# Tuning a nanobody against 5-formyltetrahydrofolate cyclo-ligase

The target is 5-formyltetrahydrofolate cyclo-ligase from Hoylesella shahii: MKQENKETTAVDVQPYIDALMHTFSPAATPEETTHFFTTAEVMAGMQQINPSLAVSAEQVAHALARAGFRLCNRPGSQGISFRWMFREKAPRGQDVRTK

The starting nanobody, numbered sequentially rather than by an antibody scheme: QVQLQESGGGLVAAGGSLRLSCAASGNISSIFATGWYRQAPGKERELVASISIDGATYYADSVKGRFTISRDNAKNTVYLAMASLKPEDTAVYYCAALLYMYASSSDDNSEDPLYWGQGTQVTVSS

Folding the sequences together gives this model.
Amino acid sequence: MKQENKETTAVDVQPYIDALMHTFSPAATPEETTHFFTTAEVMAGMQQINPSLAVSAEQVAHALARAGFRLCNRPGSQGISFRWMFREKAPRGQDVRTK
Amino acid sequence: QVQLQESGGGLVAAGGSLRLSCAASGNISSIFATGWYRQAPGKERELVASISIDGATYYADSVKGRFTISRDNAKNTVYLAMASLKPEDTAVYYCAALLYMYASSSDDNSEDPLYWGQGTQVTVSS
């Protein structure tokens, strides 16, 4: 009998969230959002970092919410289409001459 | 499996209010988002309002400012509070749940499989 299928898994997804947050920050509104990602797309990104990562969509969704990411229903959608709102950070060295 | 049971429909005068309830049972931890659809006679079923696991909400333009979707996690129930009702709101209202495993990567996909309730009739008299 396995014990790893508890509500909160033994797998810690926070390092993968931290990795995503090097490139993205949570967006508060659809207008600030550069990327609308499904939970499955975020999982795929984490699995590019670690192809053996065993996580569920529920775990990833809860981790995103805890990290401050928020969902919106995609504008113009005709059905339930909640997406996580990601804001890509400005590219370093383009017109960010400060710091 | 997830089962959804709507209640709270009925006959109400224009300008009145109703609150619909959608009680979920079964594998409720698998629910990513819940929504209310409605279908009036001779019309296509349309999304009215939805709520995600993080509490994000959506409203169709025709109901913004009059309807409020909310969730009571202790009761596993999603509510649709309807105010300022109009005859145009007359329809069968359906609760629908989208599970985590079916939340696809499609940009505008409203075609993900949903679990549906049986529907509750709302009739608004003029």

Every structure and binding outcome here is a computed prediction, not a measurement.

1. The binding call for Y58H, in the binder's CDR2, is a predicted gain. Histidine rests against the target's N73, just as tyrosine did. A smaller, more polar ring may suit that amide neighbor, though the unchanged contact doesn't explain the gain. Y58H joins the working design.

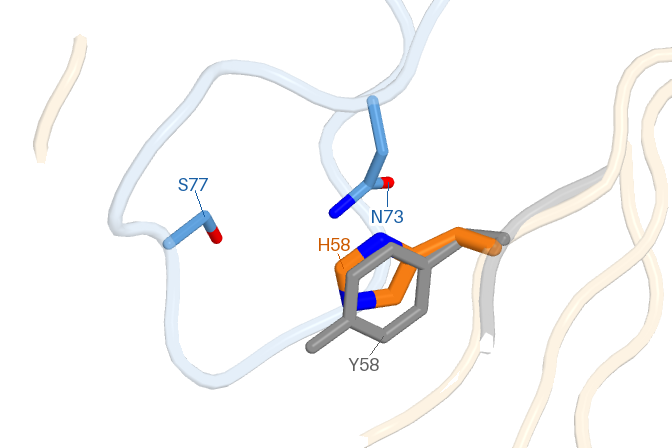
Y58H near the target's N73 and S77, with the old side chain in gray, the new one in orange and target residues in blue. Each close-up shows one of several predicted models, with close polar atoms joined by dashes; the text goes by what most predictions agree on, which may be fewer bonds.

2. If the binder acquires A33I in CDR1, the complex is expected to be much less stable. Alanine sits against the target's F82, and with isoleucine no reliable binding pose emerges. The likely reason is that a branched side chain cannot fit where a methyl group did.

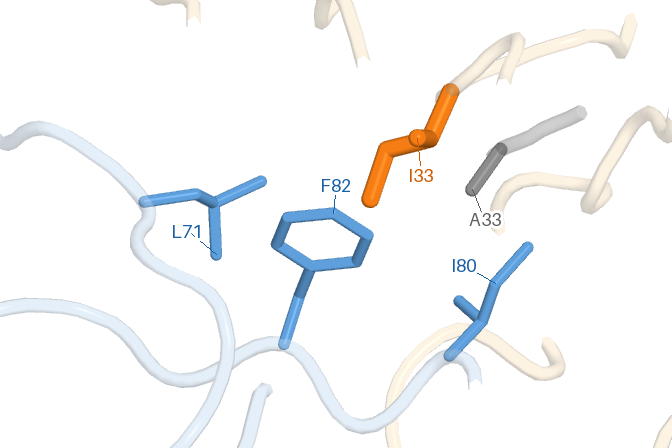
A33I with the target's L71, I80 and F82.

3. For S52N in CDR2, the model expects binding to fall sharply. Serine tucks against the target's L71 and F82, while the asparagine variant finds no convincing pose. A larger polar group is probably hard to bury against these hydrophobic strand residues.

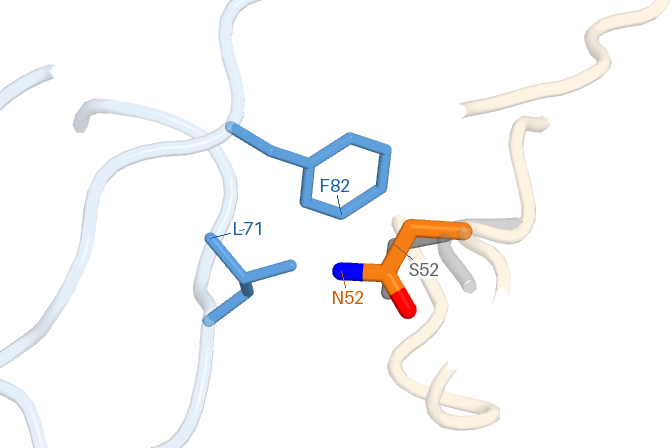
S52N, laid onto the earlier design's pose, with the target's L71 and F82.

4. Set against the working design, F32A/D54Y is predicted to bind far worse. In CDR1, alanine loses phenylalanine's hold on the target's L71 and F82. In CDR2, tyrosine gives up aspartate's hydrogen bond to the target's L71 backbone, but still touches L71, reaches A61, H62, A65 and W84, and hydrogen-bonds to H62. The pose shifts, bringing new contacts with the target's I80 and R83. Losing the ring at 32 may outweigh all this, but the two mutations can't be judged separately.

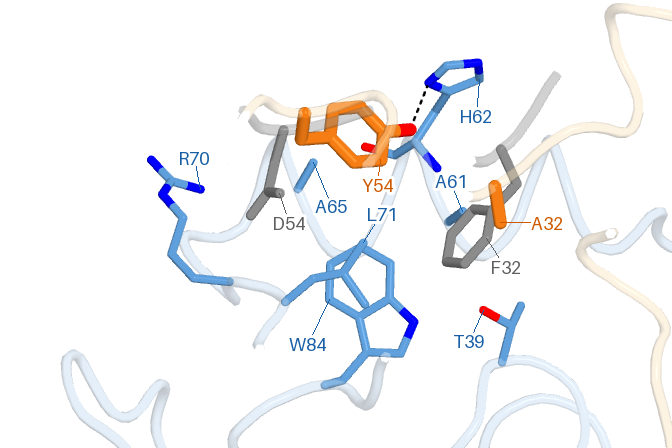
F32A/D54Y with target residues including A61, H62, A65, L71 and W84.

5. With Y100L in CDR3, predicted affinity drops steeply. Tyrosine lies along a target helix, covering A57, E58 and A61 and hydrogen-bonding to H62. Leucine keeps only A57 and E58, which suggests that hydrophobicity cannot replace the ring's reach and its hydroxyl.

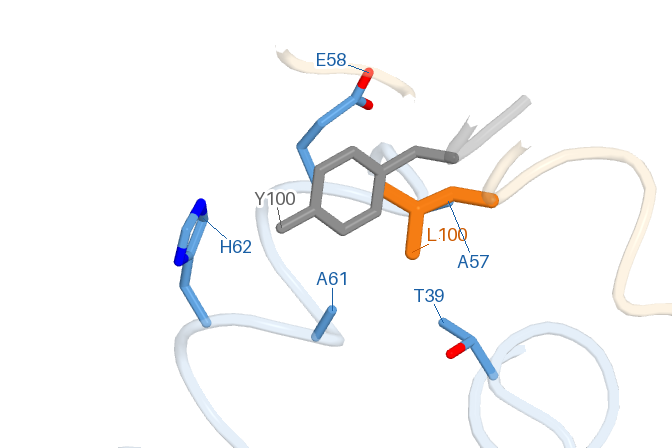
Y100L beside the target's A57, E58, A61 and H62.

6. With S29D in place, the binder is expected to hold the target less well. This CDR1 serine only grazes the target's E58. Aspartate puts a negative charge beside that glutamate, so repulsion is the likely cost.

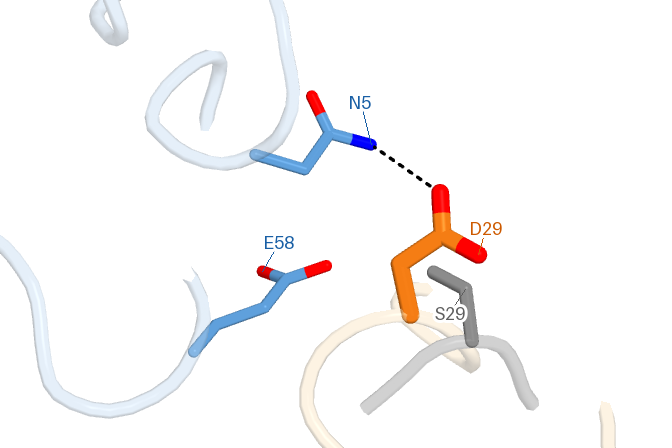
S29D with the target's N5 and E58.

7. The prediction for D54F is a large gain. Aspartate's contact with the target's L71 goes, backbone hydrogen bond included, and the binder's S52 also loses touch with L71. In exchange, phenylalanine settles against the target's helix residues A61, H62 and A65 and strand residue W84. Covering this mostly nonpolar patch appears to be worth more than the hydrogen bond. D54F is carried forward.

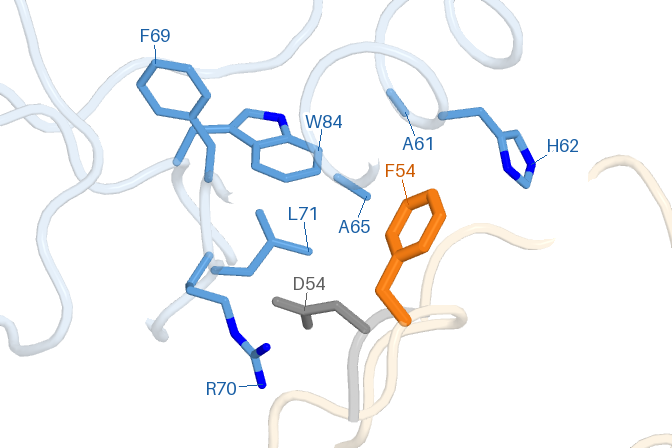
D54F among target residues including A61, H62, A65, L71 and W84.

8. Should the binder take on Y100R, the modeled complex becomes much less stable. Arginine might seem a natural partner for the target's E58, but it only brushes that residue and loses tyrosine's packing on A57 and A61. The binder's S50 picks up the target's I80, apparently too little to replace a flat ring on the helix.

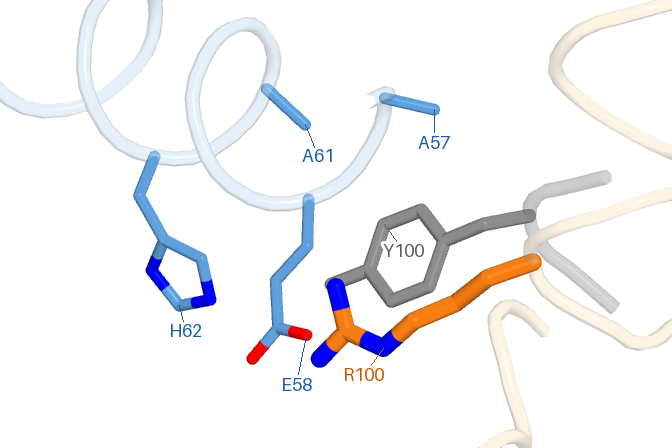
Y100R with the target's A57, E58, A61 and H62.

9. For H58N, the model expects binding to hold about level. Asparagine meets the target's N73 as histidine does, so a ring seems unnecessary and a compact polar side chain sufficient. The working design keeps histidine.

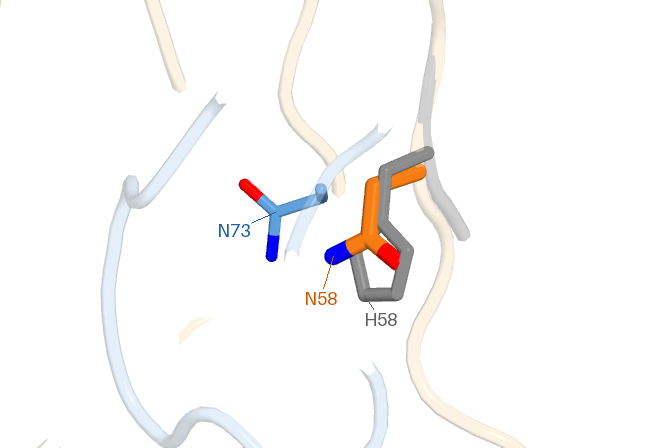
H58N next to the target's N73.

10. The S50Y variant, in CDR2, is predicted to bind worse than the working design. Serine touches the target's F82. Tyrosine keeps that contact, adds I80 and N73, and hydrogen-bonds to N73, but the binder's L98 loses its contact with I80. The bulky ring may be disturbing packing that already fits.

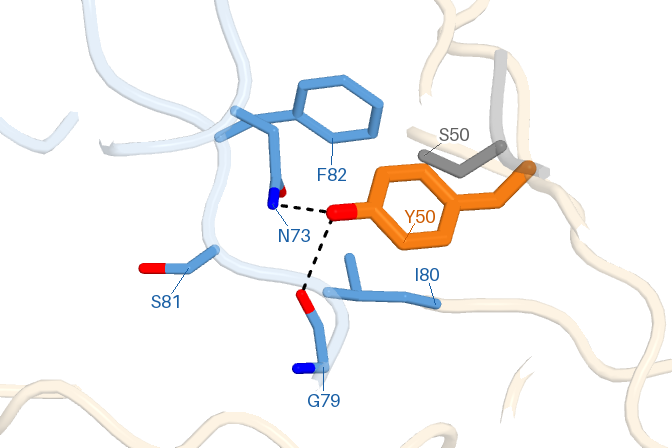
S50Y with the target's N73, G79, I80, S81 and F82.

11. With M101D/D112E in CDR3, affinity is expected to increase. Neither position makes a lasting target contact before or after. Elsewhere, the binder's E111 gains a salt bridge to the target's R83, and its S50 gains contact with the target's I80. The effect may be indirect, through the loop's shape or charge, and neither mutation can be credited alone. Both enter the working design.

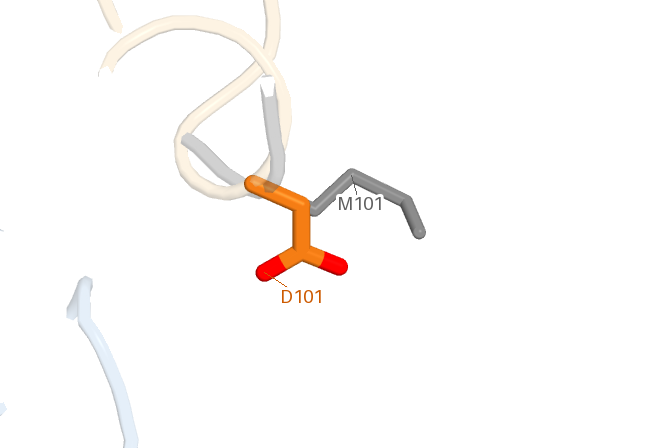
M101D, with no target residue close enough to be drawn.

12. Carrying Y100E, the binder is predicted to bind less well. Of tyrosine's packing on the target helix, only the A57 contact survives, and the hydrogen bond to H62 is gone. Glutamate also brings its charge near the target's E58, and the binder's E111 loses its salt bridge to R83. As with leucine and arginine, reduced coverage of the helix is a likely cause, here with repulsion added.

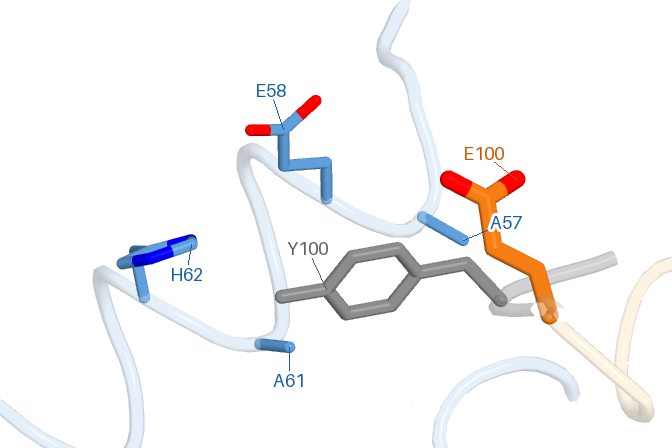
Y100E with the target's A57, E58, A61 and H62.

13. The computed call for F54D, which restores the starting residue, is a loss. Aspartate again touches the target's L71 and hydrogen-bonds to its backbone, and it even forms a salt bridge with R70. Those exposed polar interactions presumably compete with water, and seem not to repay phenylalanine's lost packing on the target's A61, H62, A65 and W84.

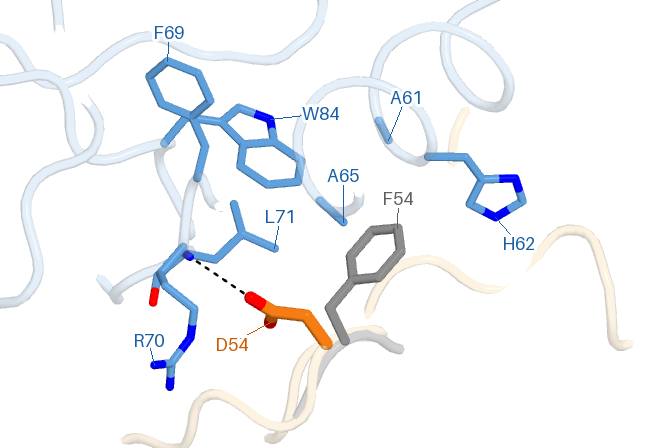
F54D with target residues including A61, H62, A65, R70, L71 and W84.

14. If the binder acquires S104P/S110T in CDR3, the complex is expected to be about as stable as before. At 104, proline trades a faint touch on the target's A40 for packing on T38. At 110, threonine stays against the target's G79 but loses serine's hydrogen bond to S77. The effects may cancel or both be small, and both serines stay.

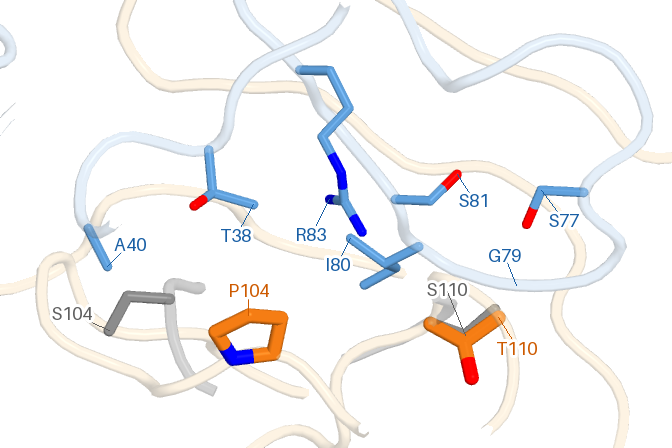
S104P/S110T with target residues including T38, A40, S77 and G79.

15. For S104G, the model expects binding to stay roughly where it is. Serine's glancing contact with the target's A40 gives way to a backbone hydrogen bond with T38, while the binder's E111 loses its salt bridge to R83. Glycine's flexibility may simply exchange one interaction for another. The working design is unchanged.

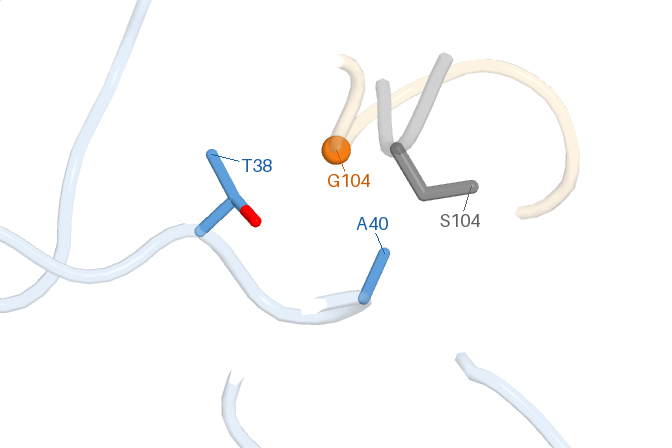
S104G with the target's T38 and A40.

16. Compared with the working design, F32W/A56V is predicted to bind worse. Both positions keep their contacts with the target's L71 and F82. Tryptophan also reaches the target's W84, and the binder's H58 now touches F82. Nothing in these contacts explains the loss. Extra bulk at either position could strain a close fit, but the pair doesn't reveal which.

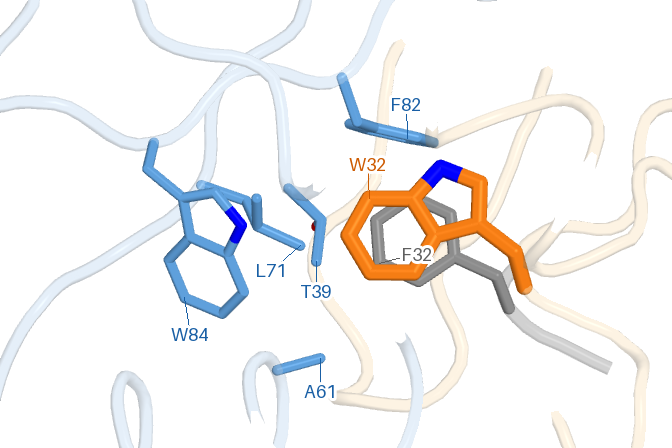
F32W with the target's T39, A61, L71, F82 and W84.

The best design overall is D54F/Y58H/M101D/D112E, which has a confidently modeled interface and is predicted to bind far better than the starting nanobody.

Its sequence: QVQLQESGGGLVAAGGSLRLSCAASGNISSIFATGWYRQAPGKERELVASISIFGATHYADSVKGRFTISRDNAKNTVYLAMASLKPEDTAVYYCAALLYDYASSSDDNSEEPLYWGQGTQVTVSS

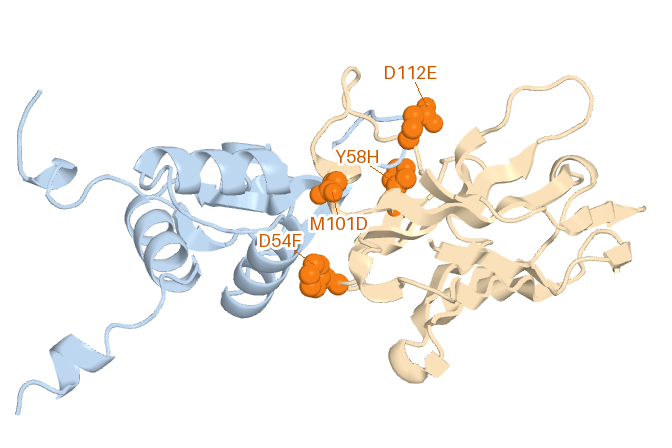
The final complex, with the target in pale blue, the binder in pale orange and side chains that differ from the start as orange spheres.

For this target, the predictions favor aromatic rings at three binder positions. F54 covers the target's A61, H62, A65 and W84, and brings the largest predicted gain. Y100 lies along the target's A57, E58 and A61, hydrogen-bonds to H62, and outperforms leucine, arginine and glutamate. F32 rests on the target's L71 and F82, though it is only ever changed alongside another residue.

Around the target's F82, the predictions favor small side chains: the binder's A33, S50 and S52, and possibly A56. Facing the target's N73, binder position 58 does equally well with histidine or asparagine. The binder's Y37, L47 and L98 pack against the target's I80, and its E111 pairs with R83, though none of these four is mutated. The D101/E112 pair appears to help indirectly, and position 104 looks tolerant.

The predictions argue against crowding the target's F82, placing an acid near its E58, or trading the ring at binder position 54 for aspartate's polar bonds. Extra contacts alone do not guarantee better predicted binding, and they seem to help most where there is room for them.